Interviewer: The target is an ImmA/IrrE family metallo-endopeptidase from Burkholderiaceae, possibly just one domain: MSSSGFIVSPRSKQTIRTIAHSILDSLQLNGREVPILKVLEFAIRDDDYSFEVLDKADMIARFGEDAEGITSHKDNMIGLRTDVYMGAFNGNGRDRFTAAHELGHYIMHANEGLALPRRCETSTQTFCDSEWQANQFAREFLVDIRQLHHFRSAAEIAQHFGVSQQVASIQLDEAKKMAPTGTISK

The starting binder is an 88-residue minibinder: MIIIDPKNERELLKQVKKFYDRLARLIKKGRIKPREAKRIFEVFIEDLKEEAKENGENELVDLLDDYEKSIWEFFDEVDEENKPEEKQ

The predicted pose of the binder on its target:
């Protein structure tokens, strides 16, 4: 089964988690839901950075295809298709995930056309898949596993963090793996 | 908080202006309706003002209020220009 992205420098799950947590800690959310659109609008402190809202025609004209979101390091921008932007604004978990996915590309994939590690040149390994990495970033960024001991179910996590139940379940399972003795008592 | 740093007030105001300018362009291109843009602007600005208040940044709250008043007048003018009432 082939990857849907491009080949990038390898990053393990733990490396991506560390990157996501570093950014979360700088935002000082104190366990609150990530305001992903506010992050894309206001938290990137680069005069040349732009956040854009694009329709289908714009996506095709500028990038050759219709996409829900785009990250362009050449243009130093993150773009969301209009319906995705409005969905994320209105709290739709999938559209919020798409926005965080593009942030993942922006953070991690800036120089991936310059040189690749030799182990990834022809590899189909998950750690070299740009889309897997961006999805992993989005999960770790939107649902901080360090906060999950406050919740009793994936449904509560999904509601609190504004993500799908599938994303919440994945992160809950990850949090259980990180508990060295388990939480036998409350 | 994620946005407000007392030493970077001018940078935040530049970012708010960029945000406003994009909403205005989206209206003029017909990509979003003026009512949608007003709602988005209001939600984000109120969120920034609440954060400024929690941090004791009263001068920044005043600056955001001033920007909001000026921008709200613009949204009202755009609504009147885009209404289809006397299409000739």
């Amino acid at each position: 089964m082939s990857s849907s992205g491009f080949i990038v420098s390898p990053r393990s799950k733990q490396t991506i988690r560390t990157i996501a947590h570093s950014i979360l800690d700088s935002l000082q959310l104190n366990g609150r839901e990530v305001p992903i659109l506010k992050v894309l609008e206001f938290a990137i402190r680069d005069d040349d950075y732009s956040f854009e809202v694009l329709d289908k025609a714009d996506m095709i004209a500028r990038f050759g295809e219709d996409a829900e979101g785009i990250t362009s390091h050449k243009d130093n921008m993150i773009g969301l298709r209009t319906d995705v932007y409005m969905g994320a604004f209105n709290g739709n978990g999938r559209d919020r995930f798409t926005a965080a996915h593009e942030l993942g590309h922006y953070i991690m994939h800036a120089n991936e056309g310059l040189a690749l590690p030799r182990r990834c040149e022809t590899s189909t390994q998950t750690f070299c898949d740009s889309e897997w990495q961006a999805n992993q970033f989005a999960r770790e960024f939107l649902v901080d596993i360090r906060q999950l001991h406050h919740f009793r179910s994936a449904a509560e996590i999904a509601q609190h963090f504004g993500v799908s139940q599938q994303v919440a379940s994945i992160q809950l399972d990850e949090a259980k793996k990180m508990a060295p003795t388990g939480t036998i008592s409350k | 908080m994620i946005i407000i740093d007392p030493k970077n007030e001018r940078e935040l105001l530049k970012q708010v202006k960029k945000f406003y300018d994009r909403l205005a362009r989206l209206i003029k291109k017909g990509r979003i309706k003026p009512r949608e843009a007003k709602r988005i602007f209001e939600v984000f600005i109120e969120d920034l003002k609440e954060e400024a208040k929690e941090n004791g940044e009263n001068e920044l709250v005043d600056l955001l209020d001033d920007y909001e008043k000026s921008i709200w007048e613009f949204f009202d003018e755009v609504d009147e220009e885009n209404k289809p009432e006397e299409k000739q």

Where do they meet?

Designer: The binder's first two helices lie across target K38, E41 and F42, reaching the strand at F51 and V53 and a helix carrying M86 and F89. Its N-terminal tail runs beside target L27 and L29. All the structures and binding effects here come from computation rather than measurement.

Interviewer: Is the R22→I mutant worse at binding than the starting design?

Designer: Yes, it's predicted to be far worse. R22, on the binder's first helix, forms a salt bridge with target E41, hydrogen-bonds to the F51 backbone and rests against F51 and V53. Isoleucine can make neither polar bond, and the mutant finds no reliable placement.

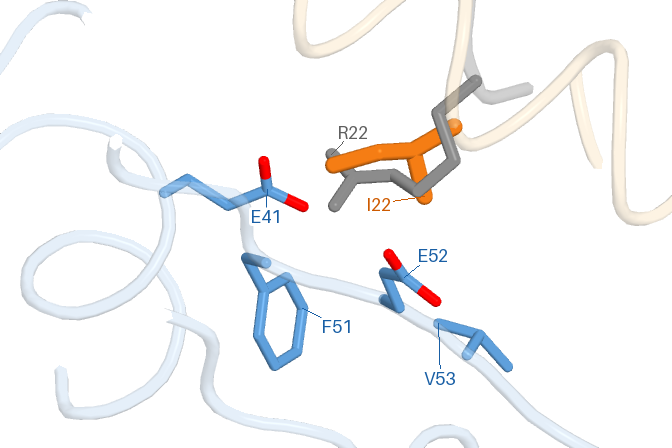
R22→I laid onto the earlier pose near target E41, F51 and V53, with the old side chain gray, the new one orange and target residues blue. Throughout, dashed lines are the polar contacts of just the one model drawn; the description keeps to bonds found in a majority of the models.

Interviewer: Is L48→Y likely to hurt the interaction?

Designer: Yes, it likely does. Both side chains reach target F42 from the second helix, but with tyrosine the binder's tail rearranges: I3 leaves target K38 and F42, while I4 meets F42 and R45. The larger ring may crowd this spot.

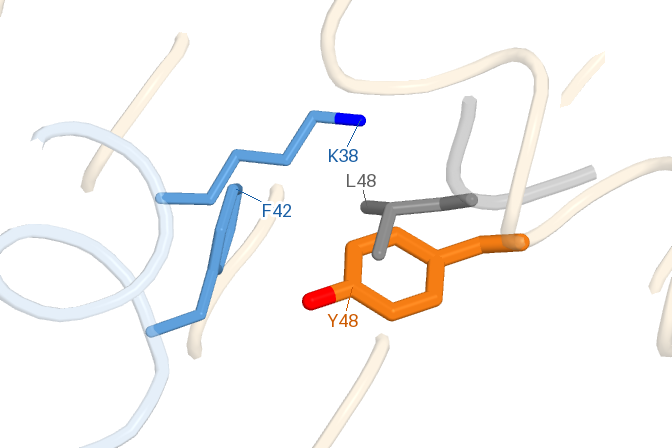
L48→Y beside target K38 and F42.

Interviewer: True or false: R31→F strengthens binding.

Designer: False; predicted binding gets weaker. R31, in the loop between those helices, pairs with target D55. Phenylalanine still touches D55 and adds T82, but that apparently doesn't repay the lost salt bridge.

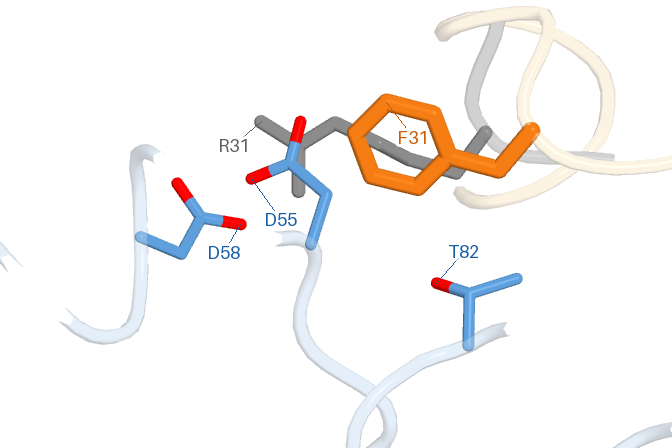
R31→F with target D55, D58 and T82.

Interviewer: Would E36→A make a stronger or a weaker candidate?

Designer: Weaker, the prediction suggests. E36, on the second helix, lies against target M86, which alanine hardly reaches. Glutamate's carbon chain may provide useful cover for the methionine.

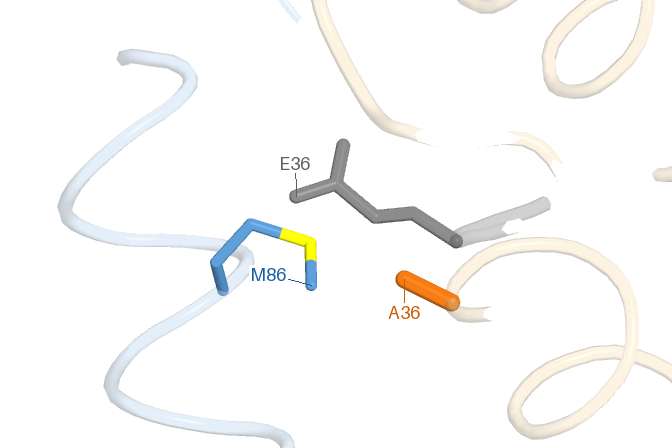
E36→A beside target M86.

Interviewer: Does F19→H bind worse than the running best?

Designer: No, it's predicted to bind better, and it becomes the running best. Histidine keeps this first-helix position's contacts with target E41 and F42 and adds a hydrogen bond to E41. Binder D5 also gains a salt bridge with target R45. Phenylalanine may simply be an awkward neighbour for the glutamate.

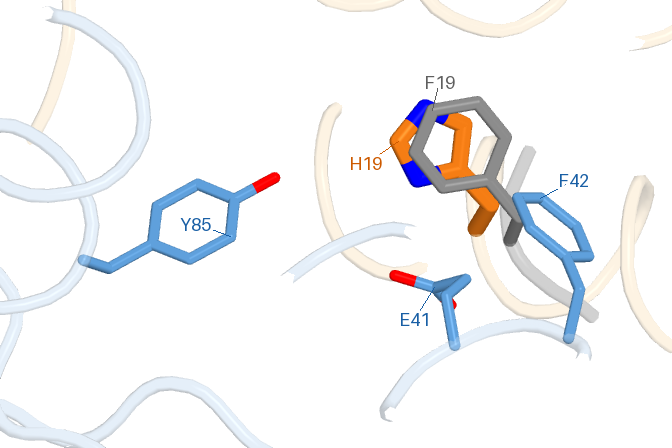
F19→H with target E41, F42 and Y85.

Interviewer: Should we expect H19→M to harm the interaction?

Designer: No, it probably stays about the same, so H19 remains. Methionine touches target E41 and F42 without the hydrogen bond, while binder M1 and V16 gain contacts with target K38 and F42, respectively. The bond therefore looks dispensable, and both residues may just fit better than phenylalanine.

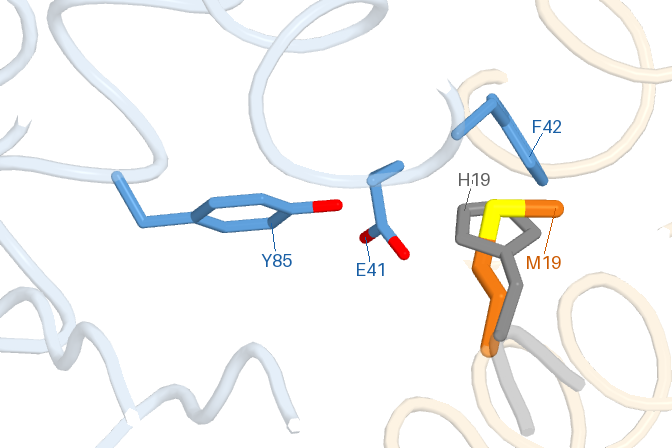
H19→M with target E41, F42 and Y85.

Interviewer: True or false: L48→A improves binding.

Designer: False; it's predicted to be much weaker. Alanine removes most of the side chain that meets target F42, and no dependable pose emerges. With tyrosine also unfavourable, this position seems to need something near leucine's size.

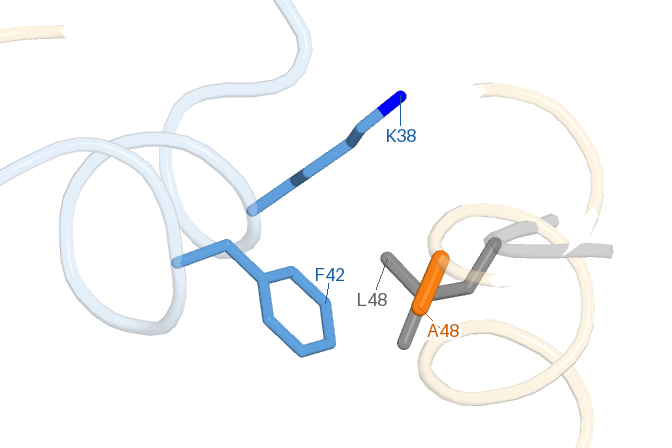
L48→A beside target K38 and F42.

Interviewer: Is L12→V a stronger or a weaker candidate?

Designer: Far weaker, as modelled. L12, on the first helix, only grazes target F42, and valine makes no consistent contact. Binder I2 also loses target L27 and Q28, and D5 loses its bridge to target R45. Leucine may support the tail's position, since its own small contact hardly explains the drop.

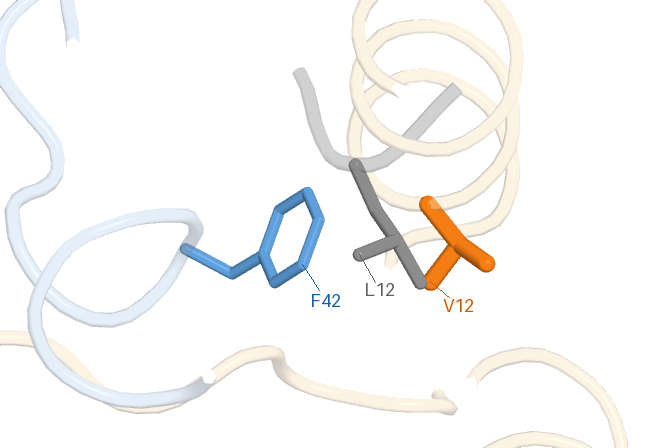
L12→V near target F42.

Interviewer: Is V16→T worse than the running best?

Designer: Yes, its computed binding is worse. Either residue just brushes target F42 from the first helix, so the contacts don't explain it. A hydroxyl may be unwelcome in these nonpolar surroundings.

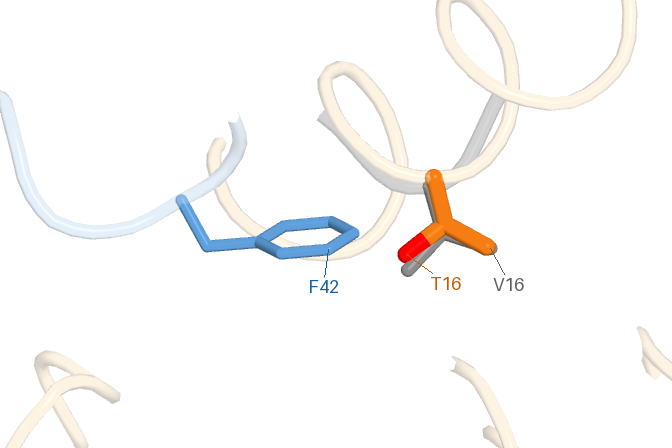
V16→T near target F42.

Interviewer: Is E51→I likely to damage the interaction?

Designer: Yes, severely, by the prediction. In the running best, E51 on the second helix forms a salt bridge with target K38. Isoleucine holds no lasting contact, and binder M1 and I2 lose their grip on target L27 to L29. That charge pair may steady the surrounding interface.

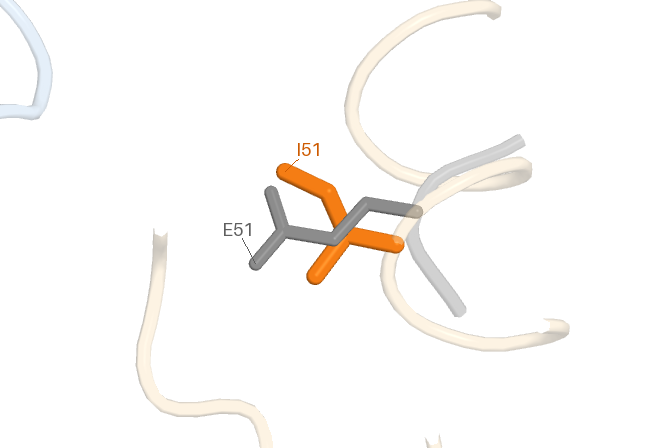
E51→I with the old binder laid onto the new pose and no target residue close enough to draw.

Interviewer: True or false: I40→L tightens binding.

Designer: False; the predicted loss is large. I40, on the second helix, nestles against target M86 and F89, while the leucine mutant has no convincing pose. The two residues are the same size, so their branching probably matters, either to this contact or to the binder's own packing.

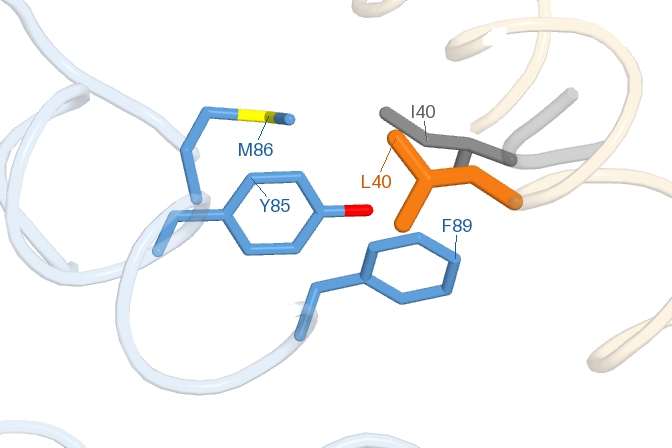
I40→L with target Y85, M86 and F89.

Interviewer: Would D47→T in the binder be stronger or weaker?

Designer: Much weaker, it's predicted. This second-helix aspartate also forms a salt bridge with target K38. Threonine keeps contact through a hydrogen bond, but lacks the charge, and binder D5 loses its bridge to target R45. A neutral partner seems insufficient for that lysine.

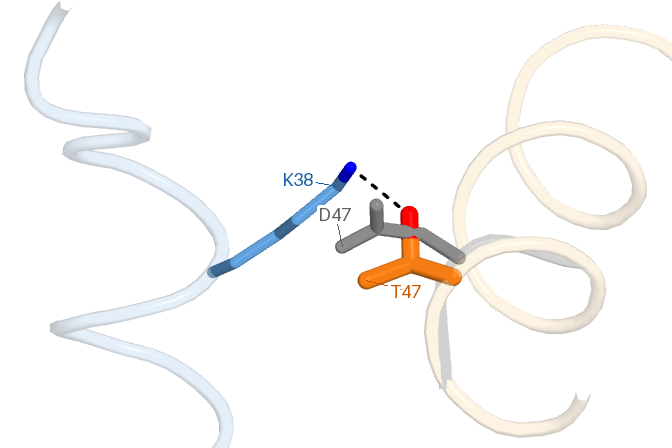
Binder D47→T beside target K38.

Interviewer: Does R22→V fall below the running best?

Designer: Yes, far below in predicted binding, with no trustworthy pose. Like isoleucine, valine gives up the bonds to target E41 and the F51 backbone. Both results suggest that a short, greasy side chain can't replace arginine's reach and charge.

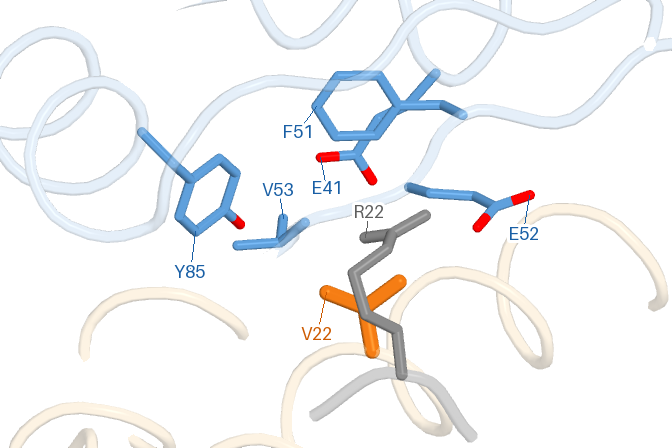
R22→V with target E41, F51, V53 and Y85.

Interviewer: Is V43→H likely to hurt?

Designer: No, it should help, and it joins H19 in the running best. Both residues meet target F89 from the second helix. Binder M1 gains contact with target K38, while I2 loses its backbone bond to target L27. Histidine's ring may suit F89 better, though the contacts don't settle the cause.

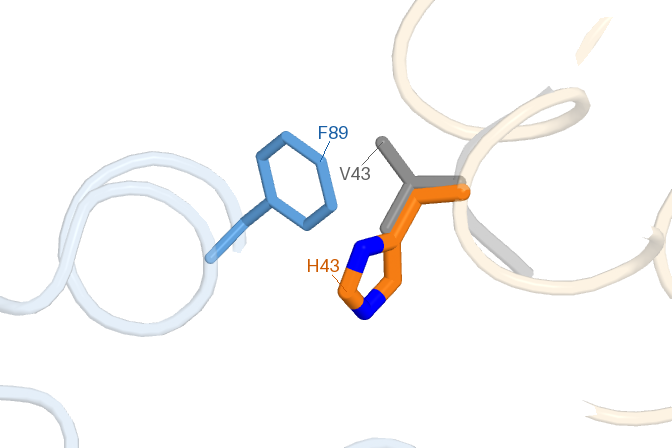
V43→H beside target F89.

Interviewer: True or false: with H43 in place, L48→A strengthens binding.

Designer: False; predicted binding again falls sharply, without a credible pose. The histidine apparently can't compensate for removing leucine from target F42.

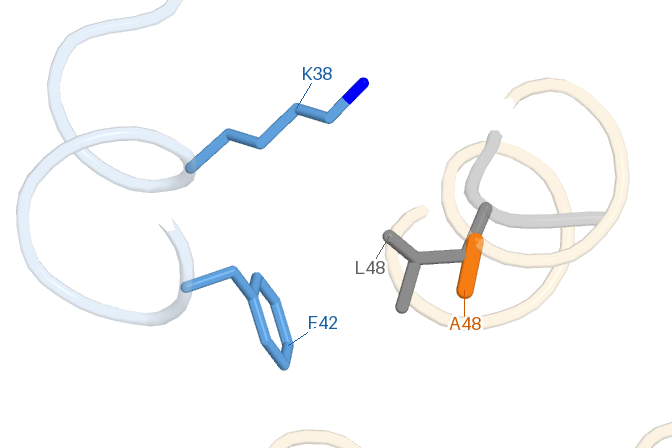
L48→A laid onto the earlier pose beside target K38 and F42.

Interviewer: Would E11→R give a stronger or a weaker candidate?

Designer: Stronger, the prediction says, and R11 is carried forward. On the first helix, E11 sits near the target's D47, negative against negative. Arginine forms a salt bridge there and lies along target R45. Binder I2 regains its bond to target L27, although H19 loses contact with target F42 and other tail contacts shift. Turning repulsion into attraction is the likeliest explanation.

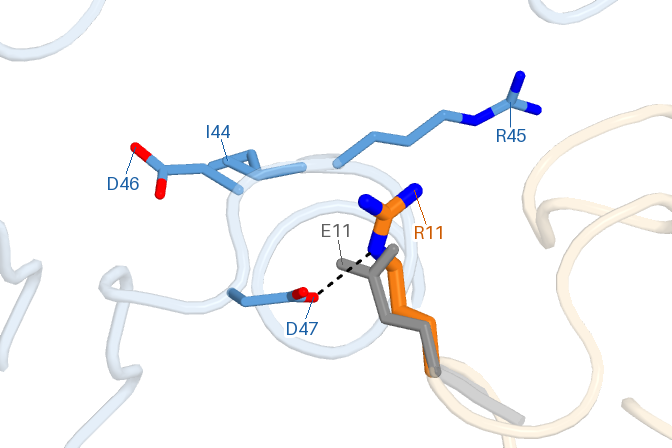
E11→R with target I44, R45, D46 and D47.

Interviewer: Is M1→S worse than the running best?

Designer: No, they're predicted to be comparable, and M1 stays. Methionine bonds backbone to backbone with target Q28 and touches L29, R32 and P35, whereas serine only skims that area. Binder I3 trades target F42 for L27, and Q15 gains a bond to the target's I44 backbone, so nearby adjustments may compensate.

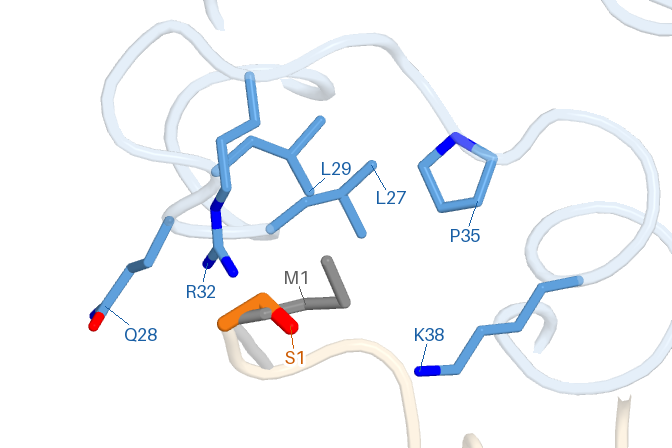
M1→S near target L27, Q28, L29, R32 and P35.

Interviewer: Would you expect E54→R to hurt the interaction?

Designer: Yes, it likely hurts. E54, on the second helix, pairs with target R32. Arginine makes no stable contact, plausibly because the two positive charges repel. Binder M1 also loses target R32, and I3 loses target P35 and V39.

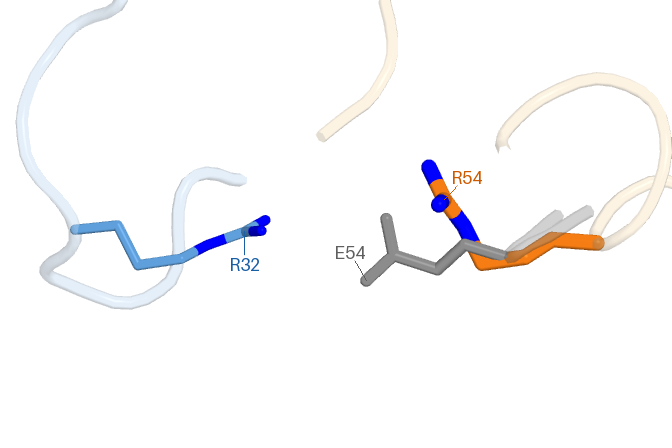
E54→R near target R32.

Interviewer: Which design comes out best overall?

Designer: The one carrying E11→R/F19→H/V43→H. Its predicted binding is far better than the starting design's, and its interface is modelled with confidence.

Its sequence is: MIIIDPKNERRLLKQVKKHYDRLARLIKKGRIKPREAKRIFEHFIEDLKEEAKENGENELVDLLDDYEKSIWEFFDEVDEENKPEEKQ

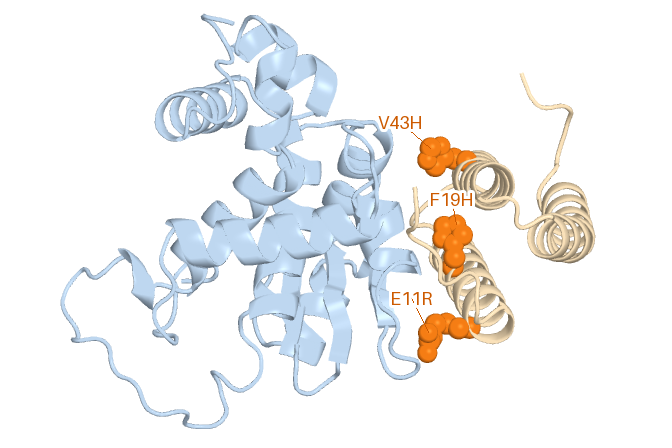
The final complex, with the target pale blue, the binder pale orange and the side chains at E11→R/F19→H/V43→H shown as orange spheres.

Interviewer: So what does this target want from a binder?

Designer: The predictions favor matched charges around a closely fitted nonpolar patch. Binder R22 serves target E41 and the F51 backbone, and binder R11 meets the target's D47. The binder's acidic D47 and E51 pair with target K38, and its E54 with target R32. Arginine is also preferred to phenylalanine at binder position 31, near target D55.

For packing, they favor binder L48 against target F42, with L12 and V16 close by, and binder I40 and H43 against target F89. Binder position 36 prefers glutamate to alanine beside target M86. Position 19 accepts histidine or methionine, and position 1 tolerates serine.

They argue against neutralizing those salt bridges, placing like charges together, or resizing binder L48. Even mild-looking substitutions such as I40→L and L12→V carry large predicted costs.